Q: The target is the HutD family protein from Crenobacter cavernae.

Target sequence: MEERRRQHAPGRDPPAGADLETFDYRISLANVASDGPFSFFSGVDRTLALITGERDGDGLELSFADSATHHSLTPQSAPLVFAGELAVVSRLTGGPVLDFNVMTRRARCRHRVSELRLTEALTLAHGADTFLLLAAGDACTANDGFRCETLARLDALSLAVPGVLTLTPHGPCRLFRIEILPAGA

Starting minibinder: MTLPADANYIVDLLGRDPNPAGTVKLRYDEDPEVAIRSFLEARREHPLGSLSLSVRPEDDAPQ

This is the structural model for those sequences.
Amino acid sequence: MEERRRQHAPGRDPPAGADLETFDYRISLANVASDGPFSFFSGVDRTLALITGERDGDGLELSFADSATHHSLTPQSAPLVFAGELAVVSRLTGGPVLDFNVMTRRARCRHRVSELRLTEALTLAHGADTFLLLAAGDACTANDGFRCETLARLDALSLAVPGVLTLTPHGPCRLFRIEILPAGA
Amino acid sequence: MTLPADANYIVDLLGRDPNPAGTVKLRYDEDPEVAIRSFLEARREHPLGSLSLSVRPEDDAPQ
Repeated sequence: MEERRRQHAPGRDPPAGADLETFDYRISLANVASDGPFSFFSGVDRTLALITGERDGDGLELSFADSATHHSLTPQSAPLVFAGELAVVSRLTGGPVLDFNVMTRRARCRHRVSELRLTEALTLAHGADTFLLLAAGDACTANDGFRCETLARLDALSLAVPGVLTLTPHGPCRLFRIEILPAGA
Repeated sequence: MTLPADANYIVDLLGRDPNPAGTVKLRYDEDPEVAIRSFLEARREHPLGSLSLSVRPEDDAPQ
């Protein structure tokens, strides 16, 4: 009994790296096909964005326990930042949606999510622990001066050390830049 | 394997600071098995430090 409280749940991958109990940051992609409450995450800051944007009316209505205000989240909406302790219930306004979450343990690190809409090449200076996710549109080629990687929809780059990246879109595309930043900065 | 569009699932990338290595391509893909395979290939080619990736039904990996 006591050992289970200190270990990963049975049936999950063995801990070779971070897990749901030990992560400093979590970047998740979720297919959401039903209404329901979000989970409680003590000591966590989170950002939510929708990726799916091809169907009219697809989105989430979010109801926050501390407000009578609803948030309507669509693929065109800016990423929504909120505390992991905040009770939230979501309702689909159309069919299933694909969303992504960035979570950070507030005591360990923080994060910043920004959107890039590219039609021409962009040179980007980035910090350590930066991720790029291609969310929608045409492919994009990333070059850091040593490697060249072409990203298709839902591909990501993990950029562990600071550097400069040239992004060359093959056509109009939408990416998210996810920066994991030191706590207290 | 391709999950139905009406299934709930989560592809989790989890990490701890700091992470070694340089530029590494990862794949979240709509097919969770492709995401896992791509991650395992990346790990063989690069030290990914504390990064882990898993695919779970929503009930097992809360959003």

A: All structures and outcomes here are a model's predictions, plausible but untested by experiment.

Q: The first candidate is L14R/N19Q. Leu14, in the binder's first strand, rests against target Ala18, Asp19, Leu20, Phe23 and Arg26, while binder loop residue Asn19 grazes target Tyr25, Asp129 and Ala160. Tell me whether this variant gains or loses affinity.

A: It is predicted to lose affinity and cannot be placed reliably on the target. Losing the leucine's packing may matter, but the two mutations cannot be judged separately.

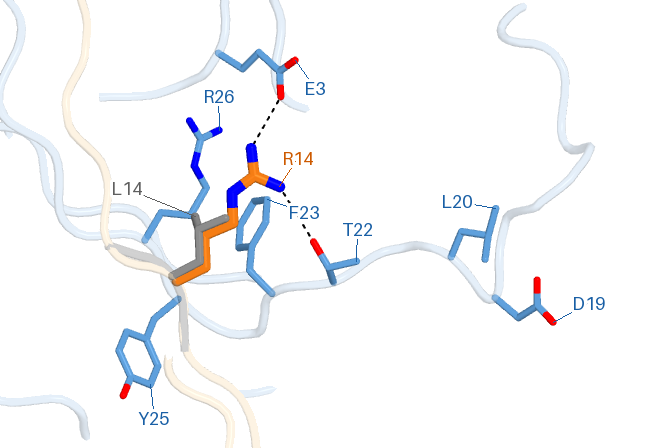
L14R near target Leu20, Phe23 and Arg26, with the old side chain gray, the new one orange and target residues blue. Dashes in these pictures mark polar contacts in a single prediction; the text goes by what most predictions agree on, which may be fewer bonds.

Q: Binder loop residue Ser50 shares a backbone hydrogen bond with target Ala18. Is S50L expected to keep, gain or lose binding?

A: It is expected to lose binding. Its position on the target is uncertain, so I can only suggest that leucine is too bulky here.

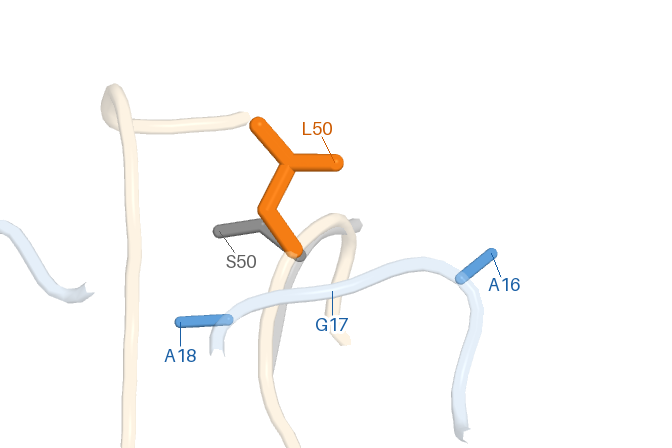
S50L beside target Ala16, Gly17 and Ala18.

Q: Gly22, in a binder loop, lightly brushes target Ser158, Leu159 and Ala160. Does G22L strengthen binding?

A: No, predicted binding gets weaker, and no dependable arrangement of the complex emerges. The loop may need glycine's flexibility or small size.

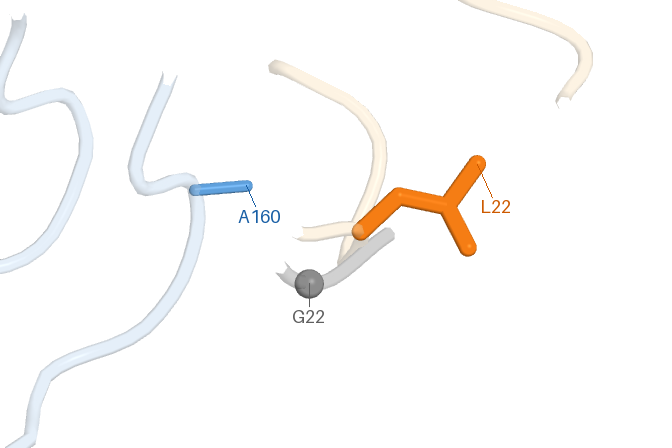
G22L beside target Ala160.

Q: Arg16, just past the binder's first strand, lies against target Ala18, Thr22 and Asp24. What consequence does R16E have?

A: Modelled binding becomes weaker. The new contacts are too uncertain to read, but a negative charge near target Asp24 could be repelled.

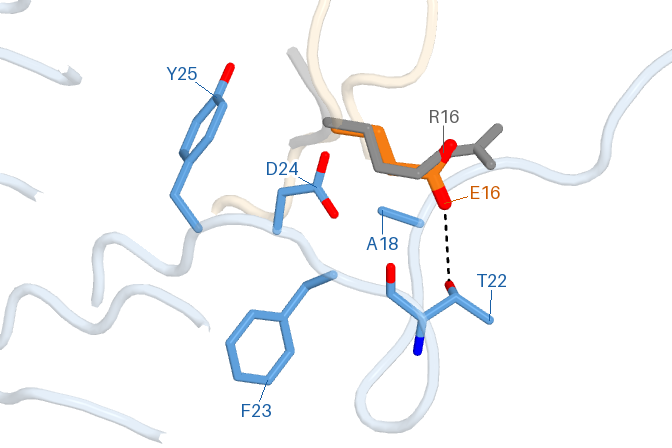
R16E with target Ala18, Thr22 and Asp24.

Q: Would R16H, replacing that same arginine, disrupt binding?

A: No, predicted binding looks undisturbed. Histidine touches target Ala18, Phe23 and Asp24 and hydrogen-bonds to Thr22, apparently an even trade. The starting design remains the baseline, the best design so far.

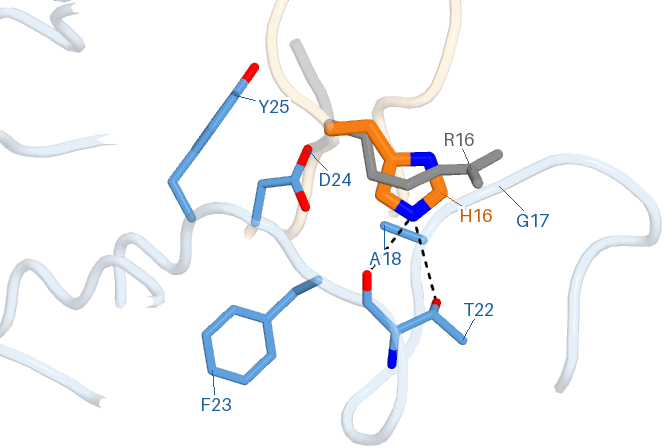
R16H with target Ala18, Thr22, Phe23 and Asp24.

Q: Glu30, in the loop after the binder's second strand, forms a salt bridge with target Arg153 and touches Leu154. Tell me whether E30P gains or loses affinity.

A: It gains predicted affinity and becomes the baseline. Proline gives up the salt bridge and settles against target Leu98, while binder Arg27 picks up contact with target Leu154. A rigid, nonpolar ring may suit this leucine-bearing surface better than a charged side chain.

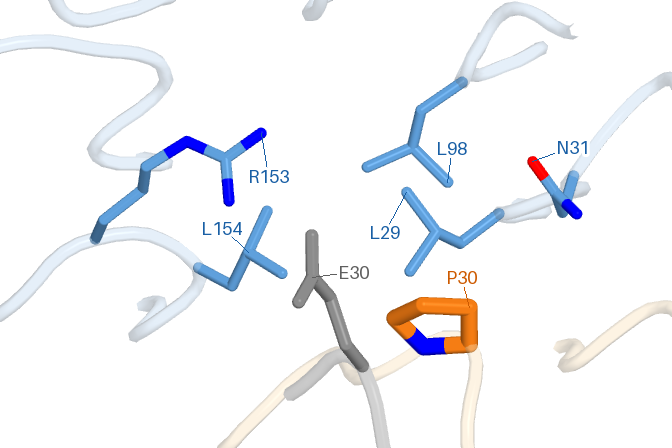
E30P among target Leu98, Arg153 and Leu154.

Q: Binder Leu14 still contacts target Ala18, Asp19, Leu20, Phe23 and Arg26. Should L14H keep, gain or lose binding?

A: It is expected to lose binding. Histidine retains only the contact with target Arg26, so it seems to give up packing, including that with Phe23, without a hydrogen bond of its own in return.

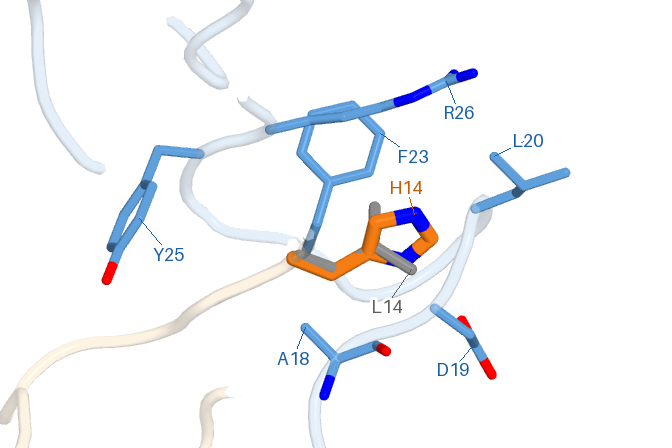
L14H with target Leu20, Phe23 and Arg26.

Q: In this baseline, binder Arg16 touches target Ala18, Thr22, Phe23 and Asp24. Does R16N strengthen binding?

A: No, computed binding stays about the same, and arginine is retained. Asparagine hydrogen-bonds to the backbone of target Thr22 and lies against Asp24. Alongside the histidine and glutamate results, this suggests that a positive charge is optional here and a negative one unwelcome.

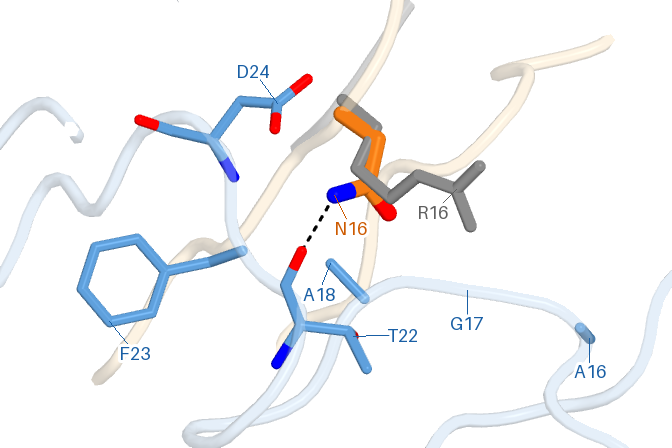
R16N near target Thr22, Phe23 and Asp24.

Q: Gly15, in the binder's first strand, pairs with the backbone of target Asp24 and Tyr25. What does G15Y do to binding?

A: Predicted binding becomes much weaker. The backbone bonds survive and the new ring meets target Tyr25, but binder Leu51 loses that same partner and binder Arg16 loses target Asp24. The large ring probably crowds out its neighbors.

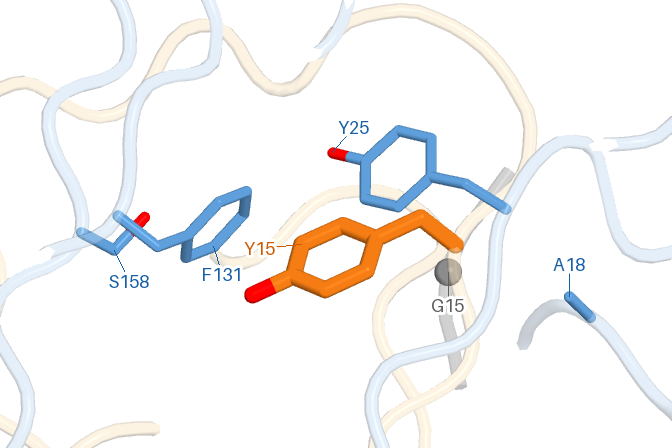
G15Y with target Tyr25, Phe131 and Ser158.

Q: Arg27, in the binder's second strand, hydrogen-bonds to the backbone of target Arg153, touches Leu154 and forms a salt bridge with Asp155. Would R27Y disrupt binding?

A: Yes, modelled binding is severely disrupted. The binder sits differently on the target, and tyrosine finds no lasting partner. The arginine's polar contacts may help hold this strand in place.

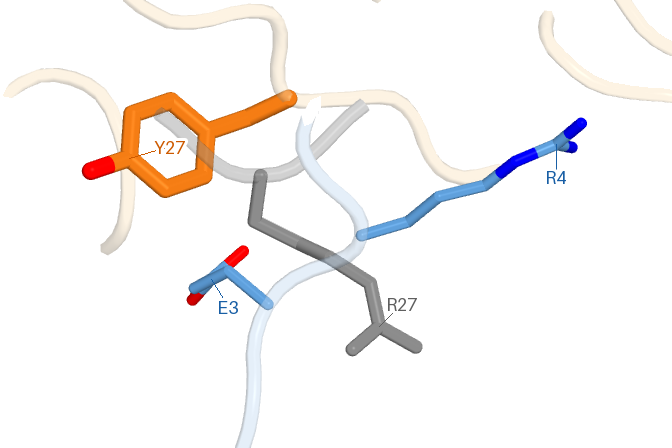
R27Y with target Glu3 and Arg4, the earlier binder overlaid on the candidate's pose.

Q: Binder loop residue Asp17 only skims target Tyr25 in the baseline. Tell me whether D17R gains or loses affinity.

A: It gains a great deal of predicted affinity, and D17R joins E30P in the baseline. Arginine forms a salt bridge with target Asp129, lies against Tyr25, Cys109, Ile180 and Pro182, and makes a backbone hydrogen bond to Asp24. In the starting design, the aspartate sits near the like charge of target Asp129. Reversing the charge probably suits that acidic spot, while the longer chain reaches nonpolar surface.

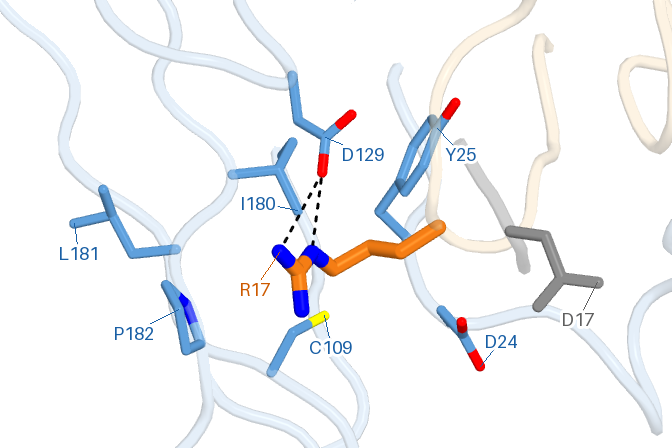
D17R among target Tyr25, Cys109, Asp129, Ile180 and Pro182.

Q: Binder Ser50 still has its backbone bond to target Ala18. Is S50R likely to keep, gain or lose binding?

A: It is predicted to lose binding by a wide margin. The backbone bond disappears, and arginine hardly reaches target Ala18. Since leucine also does poorly, this loop may need a small residue to approach the target.

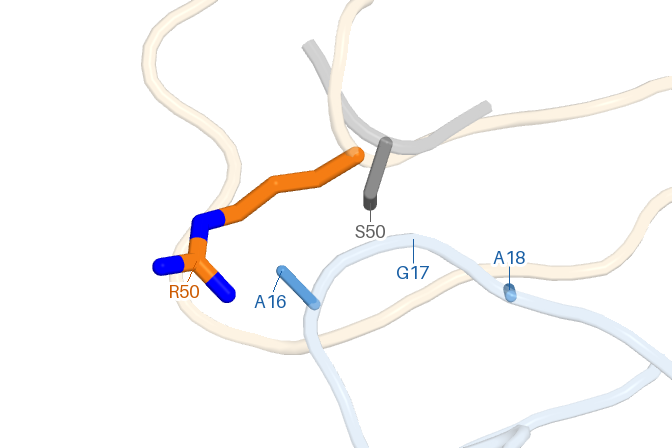
S50R beside target Ala16, Gly17 and Ala18.

Q: Tyr9, in the binder's first strand, touches target Asn31 and pairs with its backbone. Pro62, in the binder's tail, rests on target Ala30 and Val32. Does Y9L/P62F strengthen binding?

A: No, computed binding gets weaker. Leucine keeps only the backbone bond, and phenylalanine leaves the proline's partners for a glancing contact with target Arg26. Both sites lose packing, so either mutation could be responsible.

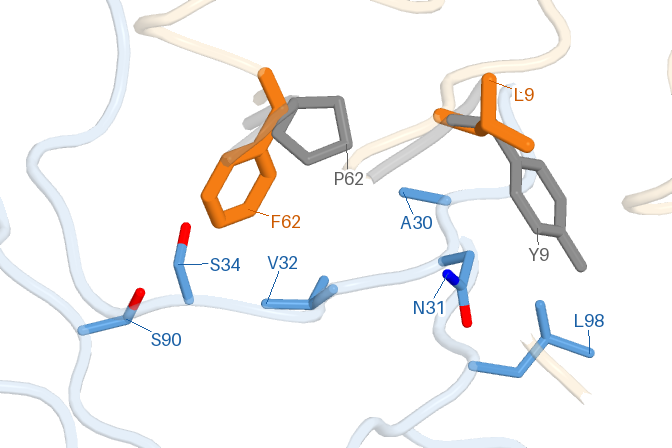
Y9L/P62F with target Ala30, Asn31 and Val32.

Q: Binder Leu14 now touches target Ala18, Asp19, Phe23 and Arg26. What consequence does L14F have?

A: Essentially none is predicted, so the baseline stands. Phenylalanine keeps those partners and adds target Leu20, while binder Arg16 loses target Phe23. The ring appears to fit without offering a net advantage.

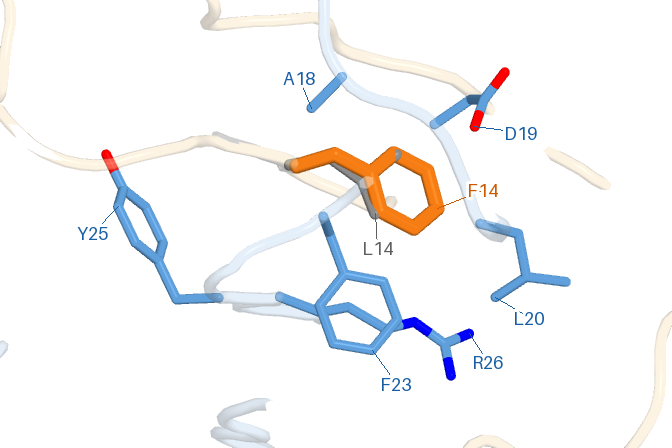
L14F among target Ala18, Asp19, Leu20, Phe23 and Arg26.

Q: Val24, in the binder's second strand, pairs with the backbone of target Ser158. Would V24H disrupt binding?

A: Yes, binding is predicted to weaken. That pairing persists, so the local contacts do not explain the result. Hydrogen bonds from binder Thr23 to target Asp144 and binder His46 to target Arg147 disappear, perhaps because valine, which favors strands, supports the surrounding structure better.

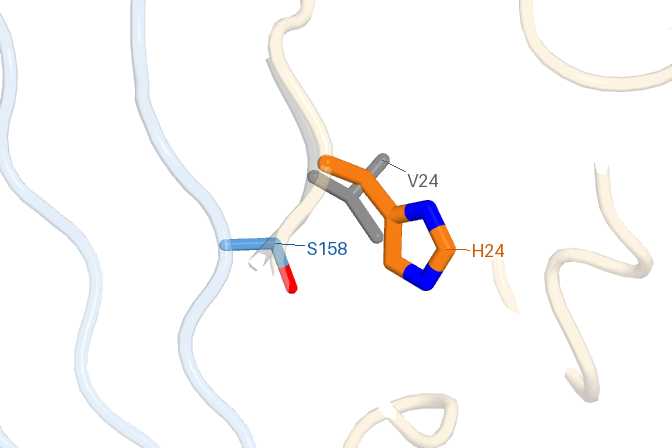
V24H beside target Ser158.

Q: L14N/Y28L changes both of those binder strands. Leu14 contacts target Ala18, Asp19, Phe23 and Arg26. Binder Tyr28 lies among target Ile27, Leu29, Leu133, Leu154 and Ala156, hydrogen-bonding to the backbones of Ile27 and Leu154. Tell me whether this candidate gains or loses affinity.

A: It gains predicted affinity, and both mutations enter the baseline. Asparagine stays against target Phe23 and adds a hydrogen bond to Arg26, which may offset its reduced packing. Binder Leu28 keeps target Leu29, Leu133 and Ala156 and the backbone bond to Leu154, suggesting that this nonpolar patch needs no aromatic ring. Neither mutation appears alone, so the credit belongs to the pair.

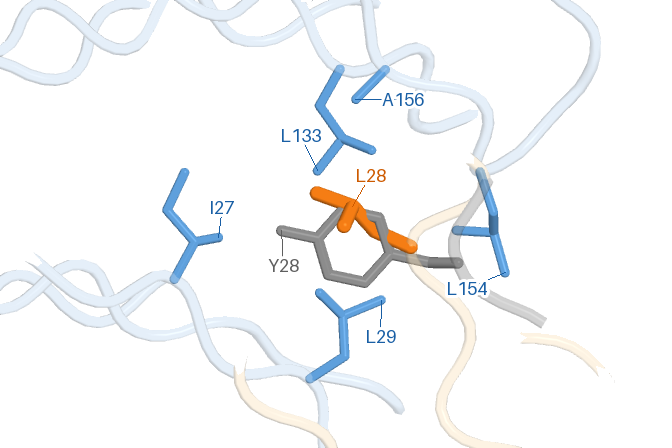
Y28L among target Ile27, Leu29, Leu133, Leu154 and Ala156.

Q: Binder Gly15 still pairs with target Asp24 and Tyr25. Is G15V expected to keep, gain or lose binding?

A: It is expected to keep about the same binding, so glycine stays. Valine preserves the backbone bonds and touches target Tyr25 without costing binder Leu51 its contact there. There seems to be room for a modest side chain, though not for tyrosine.

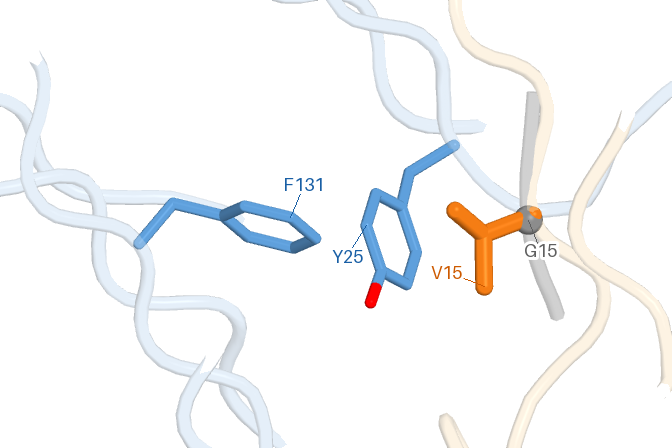
G15V near target Tyr25 and Phe131.

Q: Which design is best overall?

A: The one carrying L14N/D17R/Y28L/E30P. It is predicted to bind far better than the start, and its interface is modelled with confidence.

Final sequence: MTLPADANYIVDLNGRRPNPAGTVKLRLDPDPEVAIRSFLEARREHPLGSLSLSVRPEDDAPQ

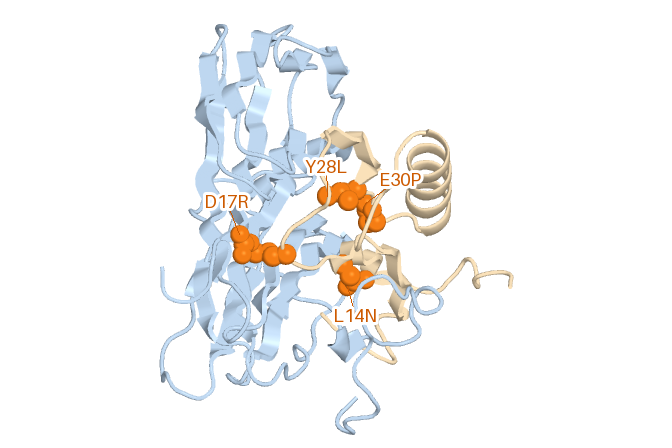
The final complex, with the target pale blue, the binder pale orange and side chains that differ from the start as orange spheres.

Q: What does this target want from a binder?

A: The predictions favor two strands that pair with the target's backbone: binder Val11, Leu13 and Gly15 along target Asp24 to Leu29, and binder Val24, Leu26 and Leu28 along target Leu154 to Ser158.

On that frame, the largest gain comes from arginine at binder position 17, facing target Asp129. The predictions also favor keeping binder Arg27 near target Arg153 and placing proline at position 30 against target Leu98. A hydrogen-bonding asparagine at binder position 14 and a nonpolar leucine at 28 are supported as a pair.

Elsewhere on the binder, they favor small residues at 15 and 50, glycine at 22, valine at 24, and a positive or neutral polar residue at 16. They argue against tyrosine at 15 or 27, histidine at 14 or 24, glutamate at 16, and added bulk at 22 or 50.